# A nanobody against a Symploca histidine phosphatase family protein

The target is a histidine phosphatase family protein from an unclassified Symploca.

Target sequence: MTENWTVIHFVRHGEVFNPGNIYYGRLMGFPLSHLGREKLSCTKDYFQQNSIAAIYRSPQLRTQQTAEIIKENQPSGSIFTTDLLNEVHSPYDGRPLDELKAIDFDVYTGSSREFEQPNDVLSRGLAFIRGICTGHISQEVIAVTHGDLIAFIRLWAEKKECTPANKADIYKNSLNYGSITTLTFEPKPSAQLIDWKYVDPTIDN

Starting nanobody, with both chains numbered sequentially: QVQLQESGGGLVQAGGSLRLSCAVSGIDITDYPMYWYRQAPGKQRELVAIIVTDAFRLYADSAKGRFTISRDNTKNTVYLQMDNLKPEDTAVYYCNARDASGNYWGQGTQVTVSS

Structure prediction before any mutation:
């Protein structure tokens, strides 16, 4: 179907083992939960018929483990790590999740200049997209990353303002763990976004 | 006609280094993303490194921190510097270029890393 298109499948990592119920952000040592691993078989199987040229991932352990599960059905797809796909750099790492819930996961408003704002996250997501559109002409890739980055890319695709409130709206009905947000682009030189779609393989199967 | 010619392979001891070269004719390498692949015996060919622009270079996890892709525009040549080589790096290494109309491969160069 997309023989001359470039296709990027953004995958939100699986559920994380988090017995302390904290905002793990960029903290080290947060692996996938047992259930998270089990449910990712649906995500792995979703790509069974796709010829994936490469799997890109965030540097976080949970995204590494998610990418490795997906690769079980992609023996030719090498895994690449890039900081462009990393979790938000925020002041909330290690905080109780109840604090984050009370602010509707708005880790941006009122934070100091050393932390990311929505447009900082979107900017590196768009840099990643540009790199794939140039380096993977007419190929399909998978990008294993985090909810906020995917949400801001979705807002960009929908031509909506990149704000914490609009990001929160995306989460209301989408971006489940292991879900897939696919963007399709014309090849260079145009590289225009043609379409996007959302799939939760644990439900939409 | 686009032609790619790899060289620089050989036998090296574990922990050693090699520099592969890919001489390119028929296209200007500054206008195209360039790739290194490898294929170990009995395995499928895998992507190892990409140079899209001088500022955008990517490496497979198996190569990151040990391999460096680069280019010399005056020689129209792409390089793969391979350091701290391991026996599992033993493979035929291929240079690749692609555009909207074609997918061009070299003949490959053998790299063998002894323990």
């Amino acid at each position: 179907m997309t023989e001359n298109w470039t296709v990027i499948h953004f995958v939100r990592h699986g559920e994380v083992f988090n017995p302390g119920n904290i905002y793990y952000g960029r903290l080290m040592g947060f692996p996938l939960s047992h259930l998270g691993r089990e449910k990712l078989s649906c995500t792995k199987d979703y790509f069974q018929q796709n010829s994936i040229a490469a799997i890109y991932r965030s540097p976080q352990l949970r995204t590494q483990q998610t990418a490795e599960i997906i690769k079980e059905n992609q023996p030719s797809g090498s895994i690449f790590t890039t900081d462009l796909l990393n979790e938000v750099h925020s002041p909330y790492d290690g905080r109780p999740l109840d604090e984050l819930k009370a602010i509707d996961f708005d880790v941006y408003t009122g934070s100091s200049r050393e932390f990311e704002q929505p447009n900082d996250v979107l900017s590196r997501g768009l840099a990643f997209i540009r790199g794939i559109c140039t380096g993977h002409i007419s190929q399909e890739v998978i990008a294993v990353t985090h909810g906020d980055l995917i949400a801001f890319i979705r807002l960009w695709a929908e031509k909506k303002e990149c704000t914490p409130a609009n990001k929160a709206d995306i989460y209301k009905n989408s971006l489940n763990y292991g879900s897939i947000t696919t963007l399709t682009f014309e090849p260079k030189p145009s590289a225009q976004l043609i379409d996007w779609k959302y799939v939760d393989p644990t439900i939409d199967n | 006609q686009v032609q790619l010619q790899e060289s620089g392979g050989g036998l090296v001891q574990a922990g050693g280094s090699l520099r592969l070269s890919c001489a390119v004719s028929g296209i200007d390498i500054t206008d195209y993303p360039m790739y290194w692949y490898r294929q170990a015996p009995g395995k499928q060919r895998e992507l190892v490194a990409i140079i899209v622009t001088d500022a955008f270079r990517l490496y497979a996890d198996s190569a990151k921190g040990r391999f460096t892709i680069s280019r010399d525009n005056t020689k129209n040549t792409v390089y793969l510097q391979m350091d701290n080589l391991k026996p599992e790096d033993t493979a035929v290494y291929y240079c690749n270029a692609r555009d909207a109309s074609g997918n061009y491969w070299g003949q490959g160069t053998q790299v063998t890393v002894s323990s």

The structures and effects described here are computed predictions, and none has been checked by experiment.

## CDR3

The first mutant is A100T, at a binder alanine with no steady hold on the target. The predicted effect on affinity is beneficial. T100 packs against target P187, probably because the larger side chain reaches a surface alanine cannot. This becomes the working design.

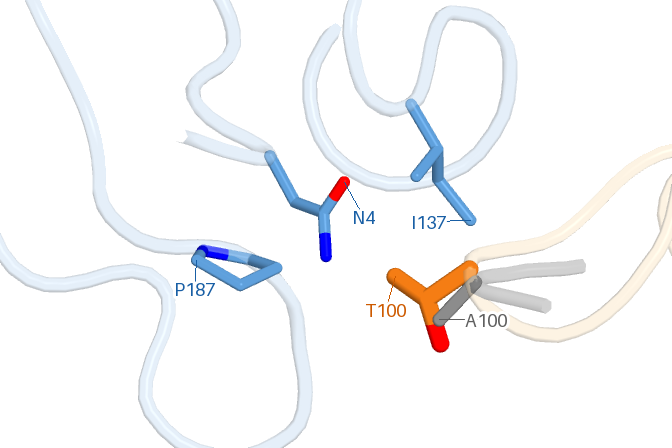
A100T near target N4, I137 and P187, with the old side chain gray, the new one orange and target residues blue. In every panel, a dashed line is a polar contact in that particular model; the text goes by what most predictions agree on, which may be fewer bonds.

Next door, binder D99 only grazes target I137. The D99T substitution enhances predicted affinity and is carried forward. T99 makes no lasting contact itself, but binder P33 now packs on target I137, and the backbone of binder R45 hydrogen-bonds to target S76. The benefit seems indirect, perhaps from removing a charge near a hydrophobic side chain.

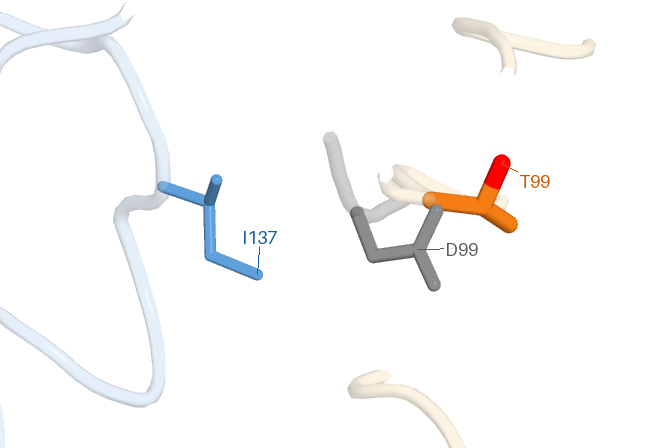
D99T beside target I137.

## The strand face and the helix end

L58, in the binder's CDR2, lies against Y56 and F80, two aromatics on the target's strands. Should the binder carry L58I, its affinity is expected to fall sharply. The model finds no convincing way to dock it, and leucine stays. Since the two residues are isomers, the trouble is presumably shape: isoleucine branches right beside the backbone.

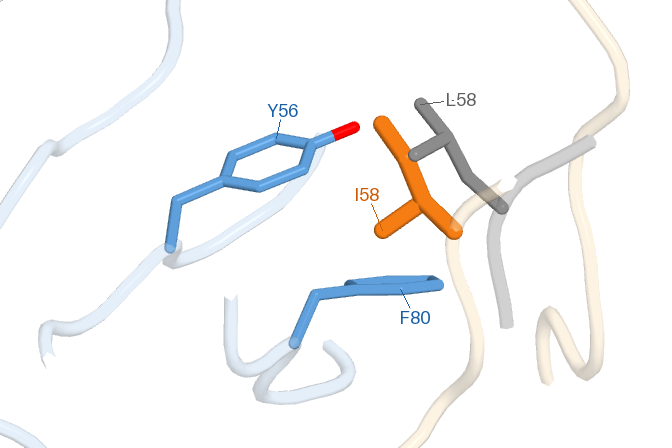
L58I with target Y56 and F80.

L58F offers the same two target aromatics a ring. Bearing this substitution, the binder is predicted to bind less strongly, so it is set aside. F58 still touches both, but binder P33, Q44 and R45 lose their contacts with target I137, P75 and S76, respectively. The ring may fit locally at the cost of the seating elsewhere.

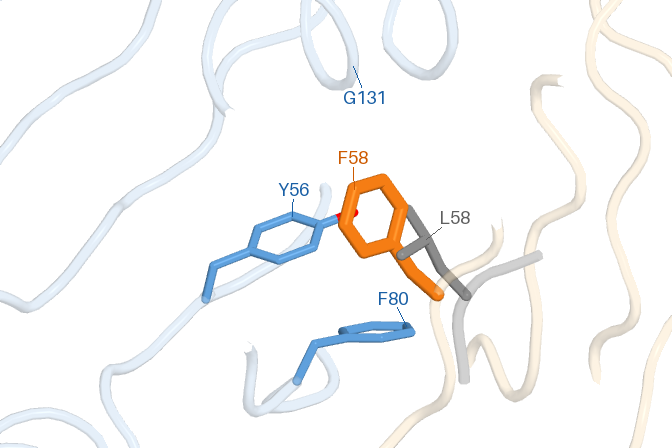
L58F with target Y56, F80 and G131.

In CDR1, P33Y replaces a proline that rests on target G135, at a helix end, and on I137 just beyond. The model's output is severely impaired binding, with no reliable pose. Glycine lets a partner come very close to the backbone, and tyrosine probably cannot fit that narrow space. Proline is retained.

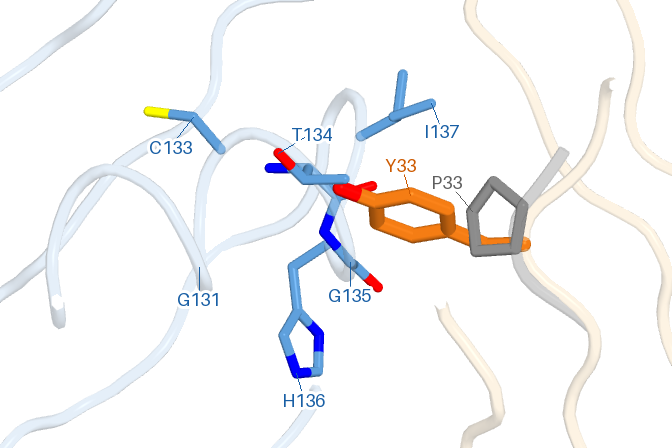
P33Y laid onto the earlier pose, near target G131 and the stretch from C133 to I137.

L58A trims the binder leucine that spans target Y56 and F80. The expected effect on affinity is detrimental, and the mutation is dropped. A58 touches only Y56, and the pose shifts. Binder P33, V52 and F56 find target T134, G131 and L84, respectively, while the contacts with target I137, P75 and S76 go. Alanine seems too short to bridge the two rings.

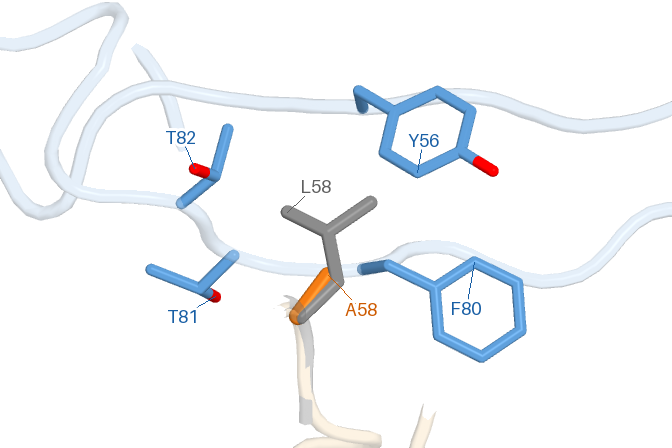
L58A near target Y56, F80, T81 and T82, with the old binder laid onto the new pose.

V52, in the binder's CDR2, packs on T134 of the target helix. The V52T substitution greatly enhances predicted affinity and joins the working design. T52 covers both T134 and G135, binder T53 forms a backbone-to-backbone hydrogen bond with T134, and binder I50 picks up target F80. The binder gives up the R45 bond to target S76 and the F56 contact with target G131. Threonine keeps valine's branched shape but adds a hydroxyl, which plausibly suits the exposed backbone at a helix end.

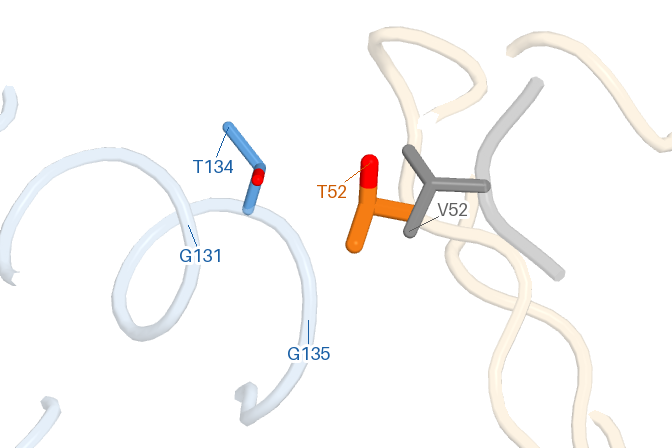
V52T with target G131, T134 and G135.

T52N puts a different polar side chain where threonine meets target T134 and G135. With it, affinity is expected to fall steeply, so T52 stays. N52 touches only T134, and two hydrogen bonds disappear: binder T53 to target T134, and binder R98 to the backbone of target S138. Polarity alone appears insufficient without the compact, branched shape.

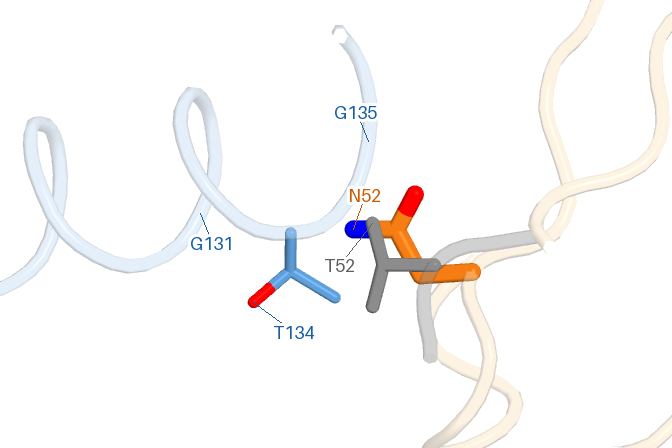
T52N with target G131, T134 and G135.

L58F returns, now alongside T52, again replacing the leucine on target Y56 and F80. Bearing it, the binder has essentially unchanged predicted strength, and leucine is kept. F58 adds target G131 to its partners, binder F56 packs on target A127 and G131, and T52 hydrogen-bonds to target T134, while binder R98 loses its bond to S138. The same mutation was costly earlier, so its effect seems to depend on how CDR2 sits against the helix.

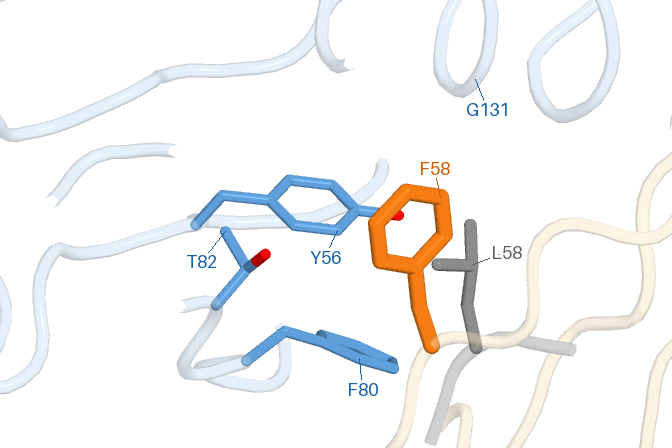
L58F with target Y56, F80, T82 and G131.

D54L changes a CDR2 aspartate that packs on target T134 and forms a salt bridge with target K188. The model gives strongly impaired binding, and the aspartate remains. L54 packs on target R130 and T134, but the salt bridge is gone, as is binder R98's bond to target S138. Hydrophobic packing is probably a poor substitute for a negative charge beside this lysine and arginine.

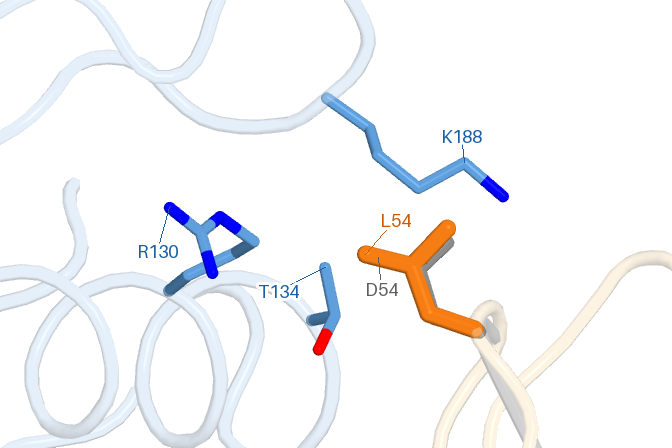
D54L with target R130, T134 and K188.

L58W places the largest side chain where binder leucine meets target Y56 and F80. The predicted effect on affinity is very detrimental, with no credible docked pose, and the working design is unchanged. The indole is likely too bulky for a site that takes even phenylalanine only conditionally.

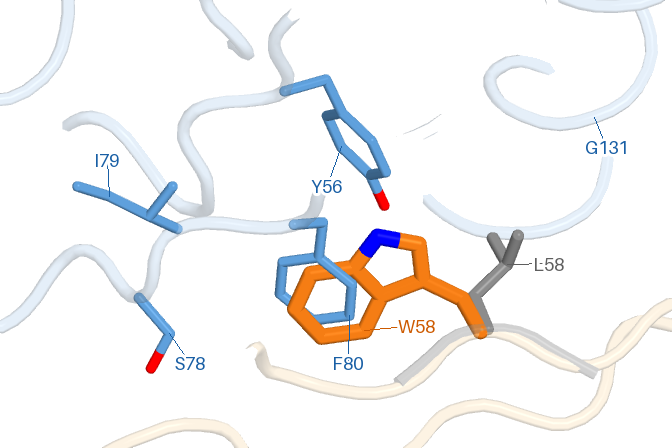
L58W laid onto the earlier pose, near target Y56, S78, I79, F80 and G131.

The neighbouring binder residue, Y59, just brushes target F80. The Y59W substitution greatly reduces predicted affinity and is not kept. W59 brushes F80 just as lightly, so the contacts do not explain the loss.

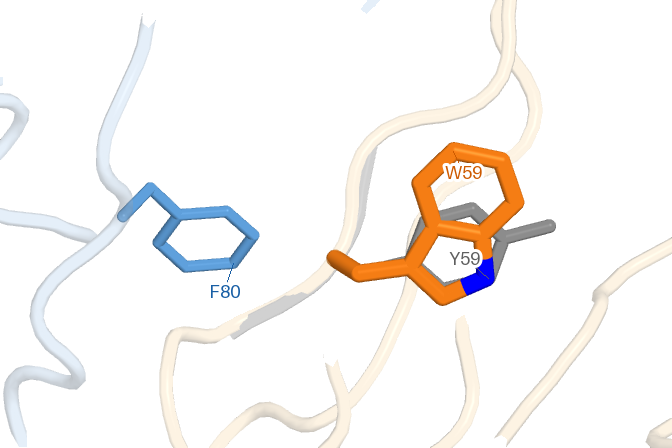
Y59W beside target F80.

P33F swaps the binder proline on target G135 and I137 for a ring without tyrosine's hydroxyl. Should the binder carry it, its computed affinity drops a long way, so proline stays. F33 packs on target T134 and G135, while binder T52 loses both of them and I50 loses target H136. Binder Q44 does gain a hydrogen bond to target S76. The ring appears to crowd CDR2 away from the helix.

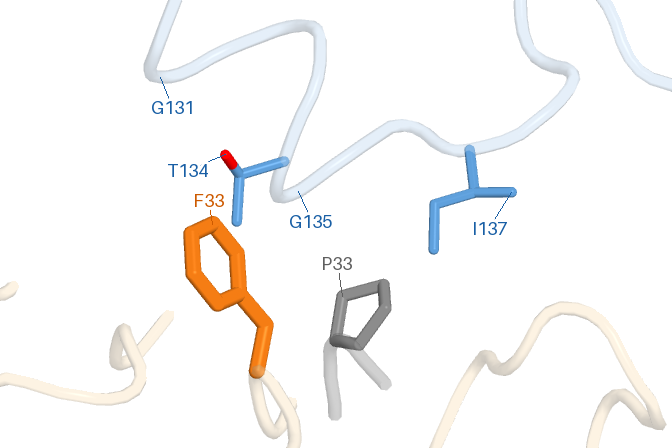
P33F with target G131, T134, G135 and I137.

## Around the target's helix end and adjoining loops

In the working design, binder T100 now makes only glancing contact with target N4. Bearing T100R, the binder is predicted to bind about as strongly as before. R100 hydrogen-bonds to the backbone of target K188, but that may be offset by tying down a flexible, positive side chain near a lysine. Threonine is retained.

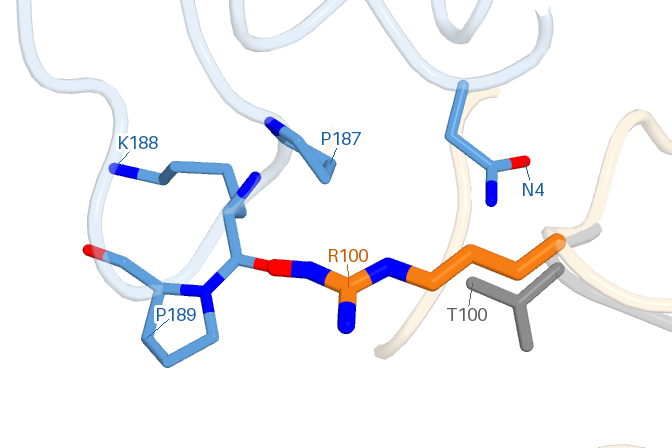
T100R with target N4, P187, K188 and P189.

A55G removes a methyl group from a CDR2 residue with no persistent target contact. The model shows essentially unaltered binding, and alanine stays. G55 makes no steady contact either, as one would expect of a position off the binding surface.

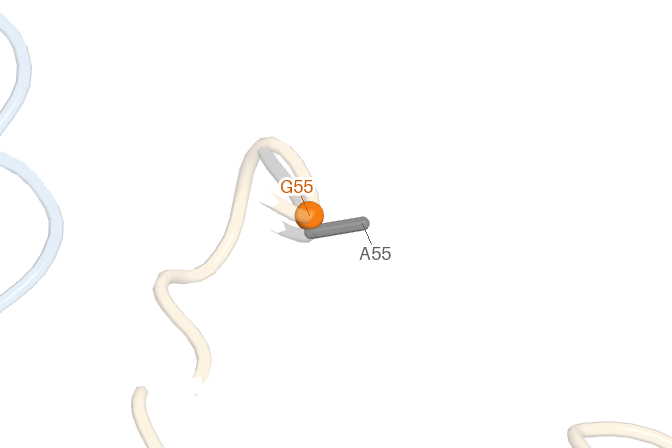
A55G, with no target residue close enough to draw.

Y35A removes a CDR1 tyrosine that hydrogen-bonds to the backbone of target G135. Little effect on affinity is expected, and the mutation is not adopted. A35 has no stable contact, binder I50 leaves target F80, and binder R98 loses its bonds to the backbone of target I137 and S138. The contacts do not explain why these losses cost so little.

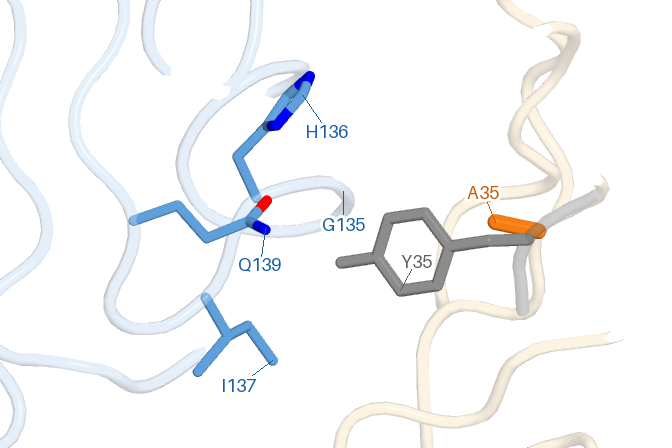
Y35A with target G135, H136, I137 and Q139.

Binder T53 holds target T134 through a hydrogen bond between their backbones. The T53I substitution is about neutral for predicted affinity, so threonine stays. I53 keeps the bond and adds packing on T134. The exchange is probably tolerated because the bond does not involve the side chain.

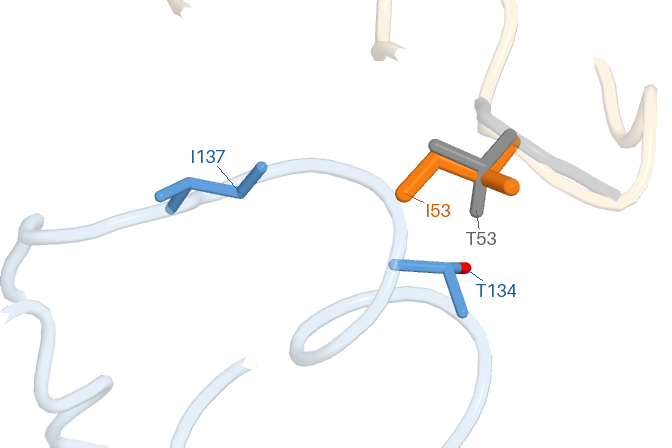
T53I with target T134 and I137.

P33A shrinks the binder proline that sits on target G135 and I137. With this mutation, affinity is expected to fall heavily, and it is discarded. A33 hardly reaches target T134 and G135, while binder T52 loses G135, T53 loses its bond to T134, and I50 loses target F80. Since both larger and smaller residues fare badly, proline likely supplies a close fit and a rigidity that help seat CDR2.

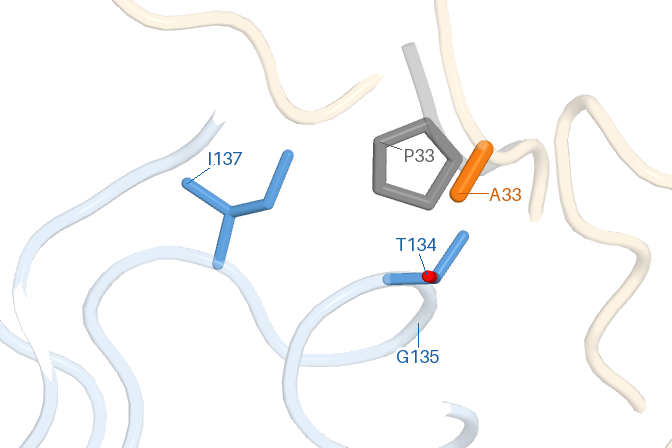
P33A with target T134, G135 and I137.

## What the target wants

The best design carries V52T, D99T and A100T. It is predicted to bind far better than the starting nanobody, with a confidently modelled interface.

Final sequence: QVQLQESGGGLVQAGGSLRLSCAVSGIDITDYPMYWYRQAPGKQRELVAIITTDAFRLYADSAKGRFTISRDNTKNTVYLQMDNLKPEDTAVYYCNARTTSGNYWGQGTQVTVSS

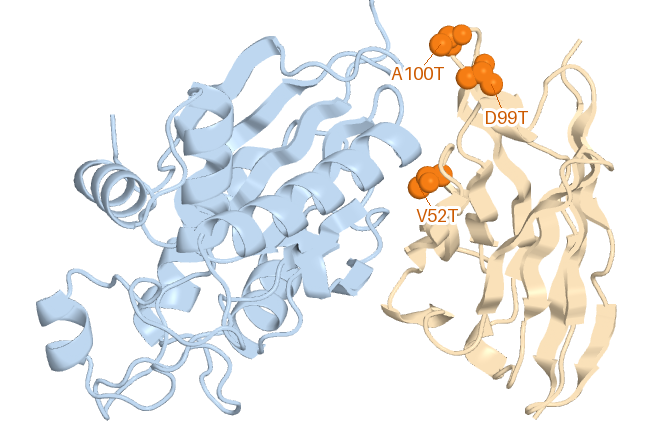
The final complex, with the target pale blue, the binder pale orange and side chains that differ from the start as orange spheres.

At the target's helix end, T134 and G135, the predictions favor compact, closely fitting side chains: proline at binder position 33 and threonine at 52, with the backbone of 53 bonded to T134. They also favor aspartate at binder 54, paired with target K188.

On the strand face, they favor leucine at binder 58 across target Y56 and F80, with phenylalanine an equal only in the design carrying T52. Binder L47, I50 and A60 also pack on F80. Binder D61 pairs with target R57 and bonds to I79 and T81, and binder R98 holds the target's I137 to Q139 stretch. These residues were never mutated, so their importance is inferred from contacts alone.

In CDR3, threonine is favored over aspartate at 99 and over alanine at 100, where arginine does about as well. Binder positions 35, 53 and 55 tolerate the mutations tried. The predictions argue against aromatics or alanine at 33, asparagine at 52, leucine in place of the charge at 54, isoleucine, alanine or tryptophan at 58, and tryptophan at 59.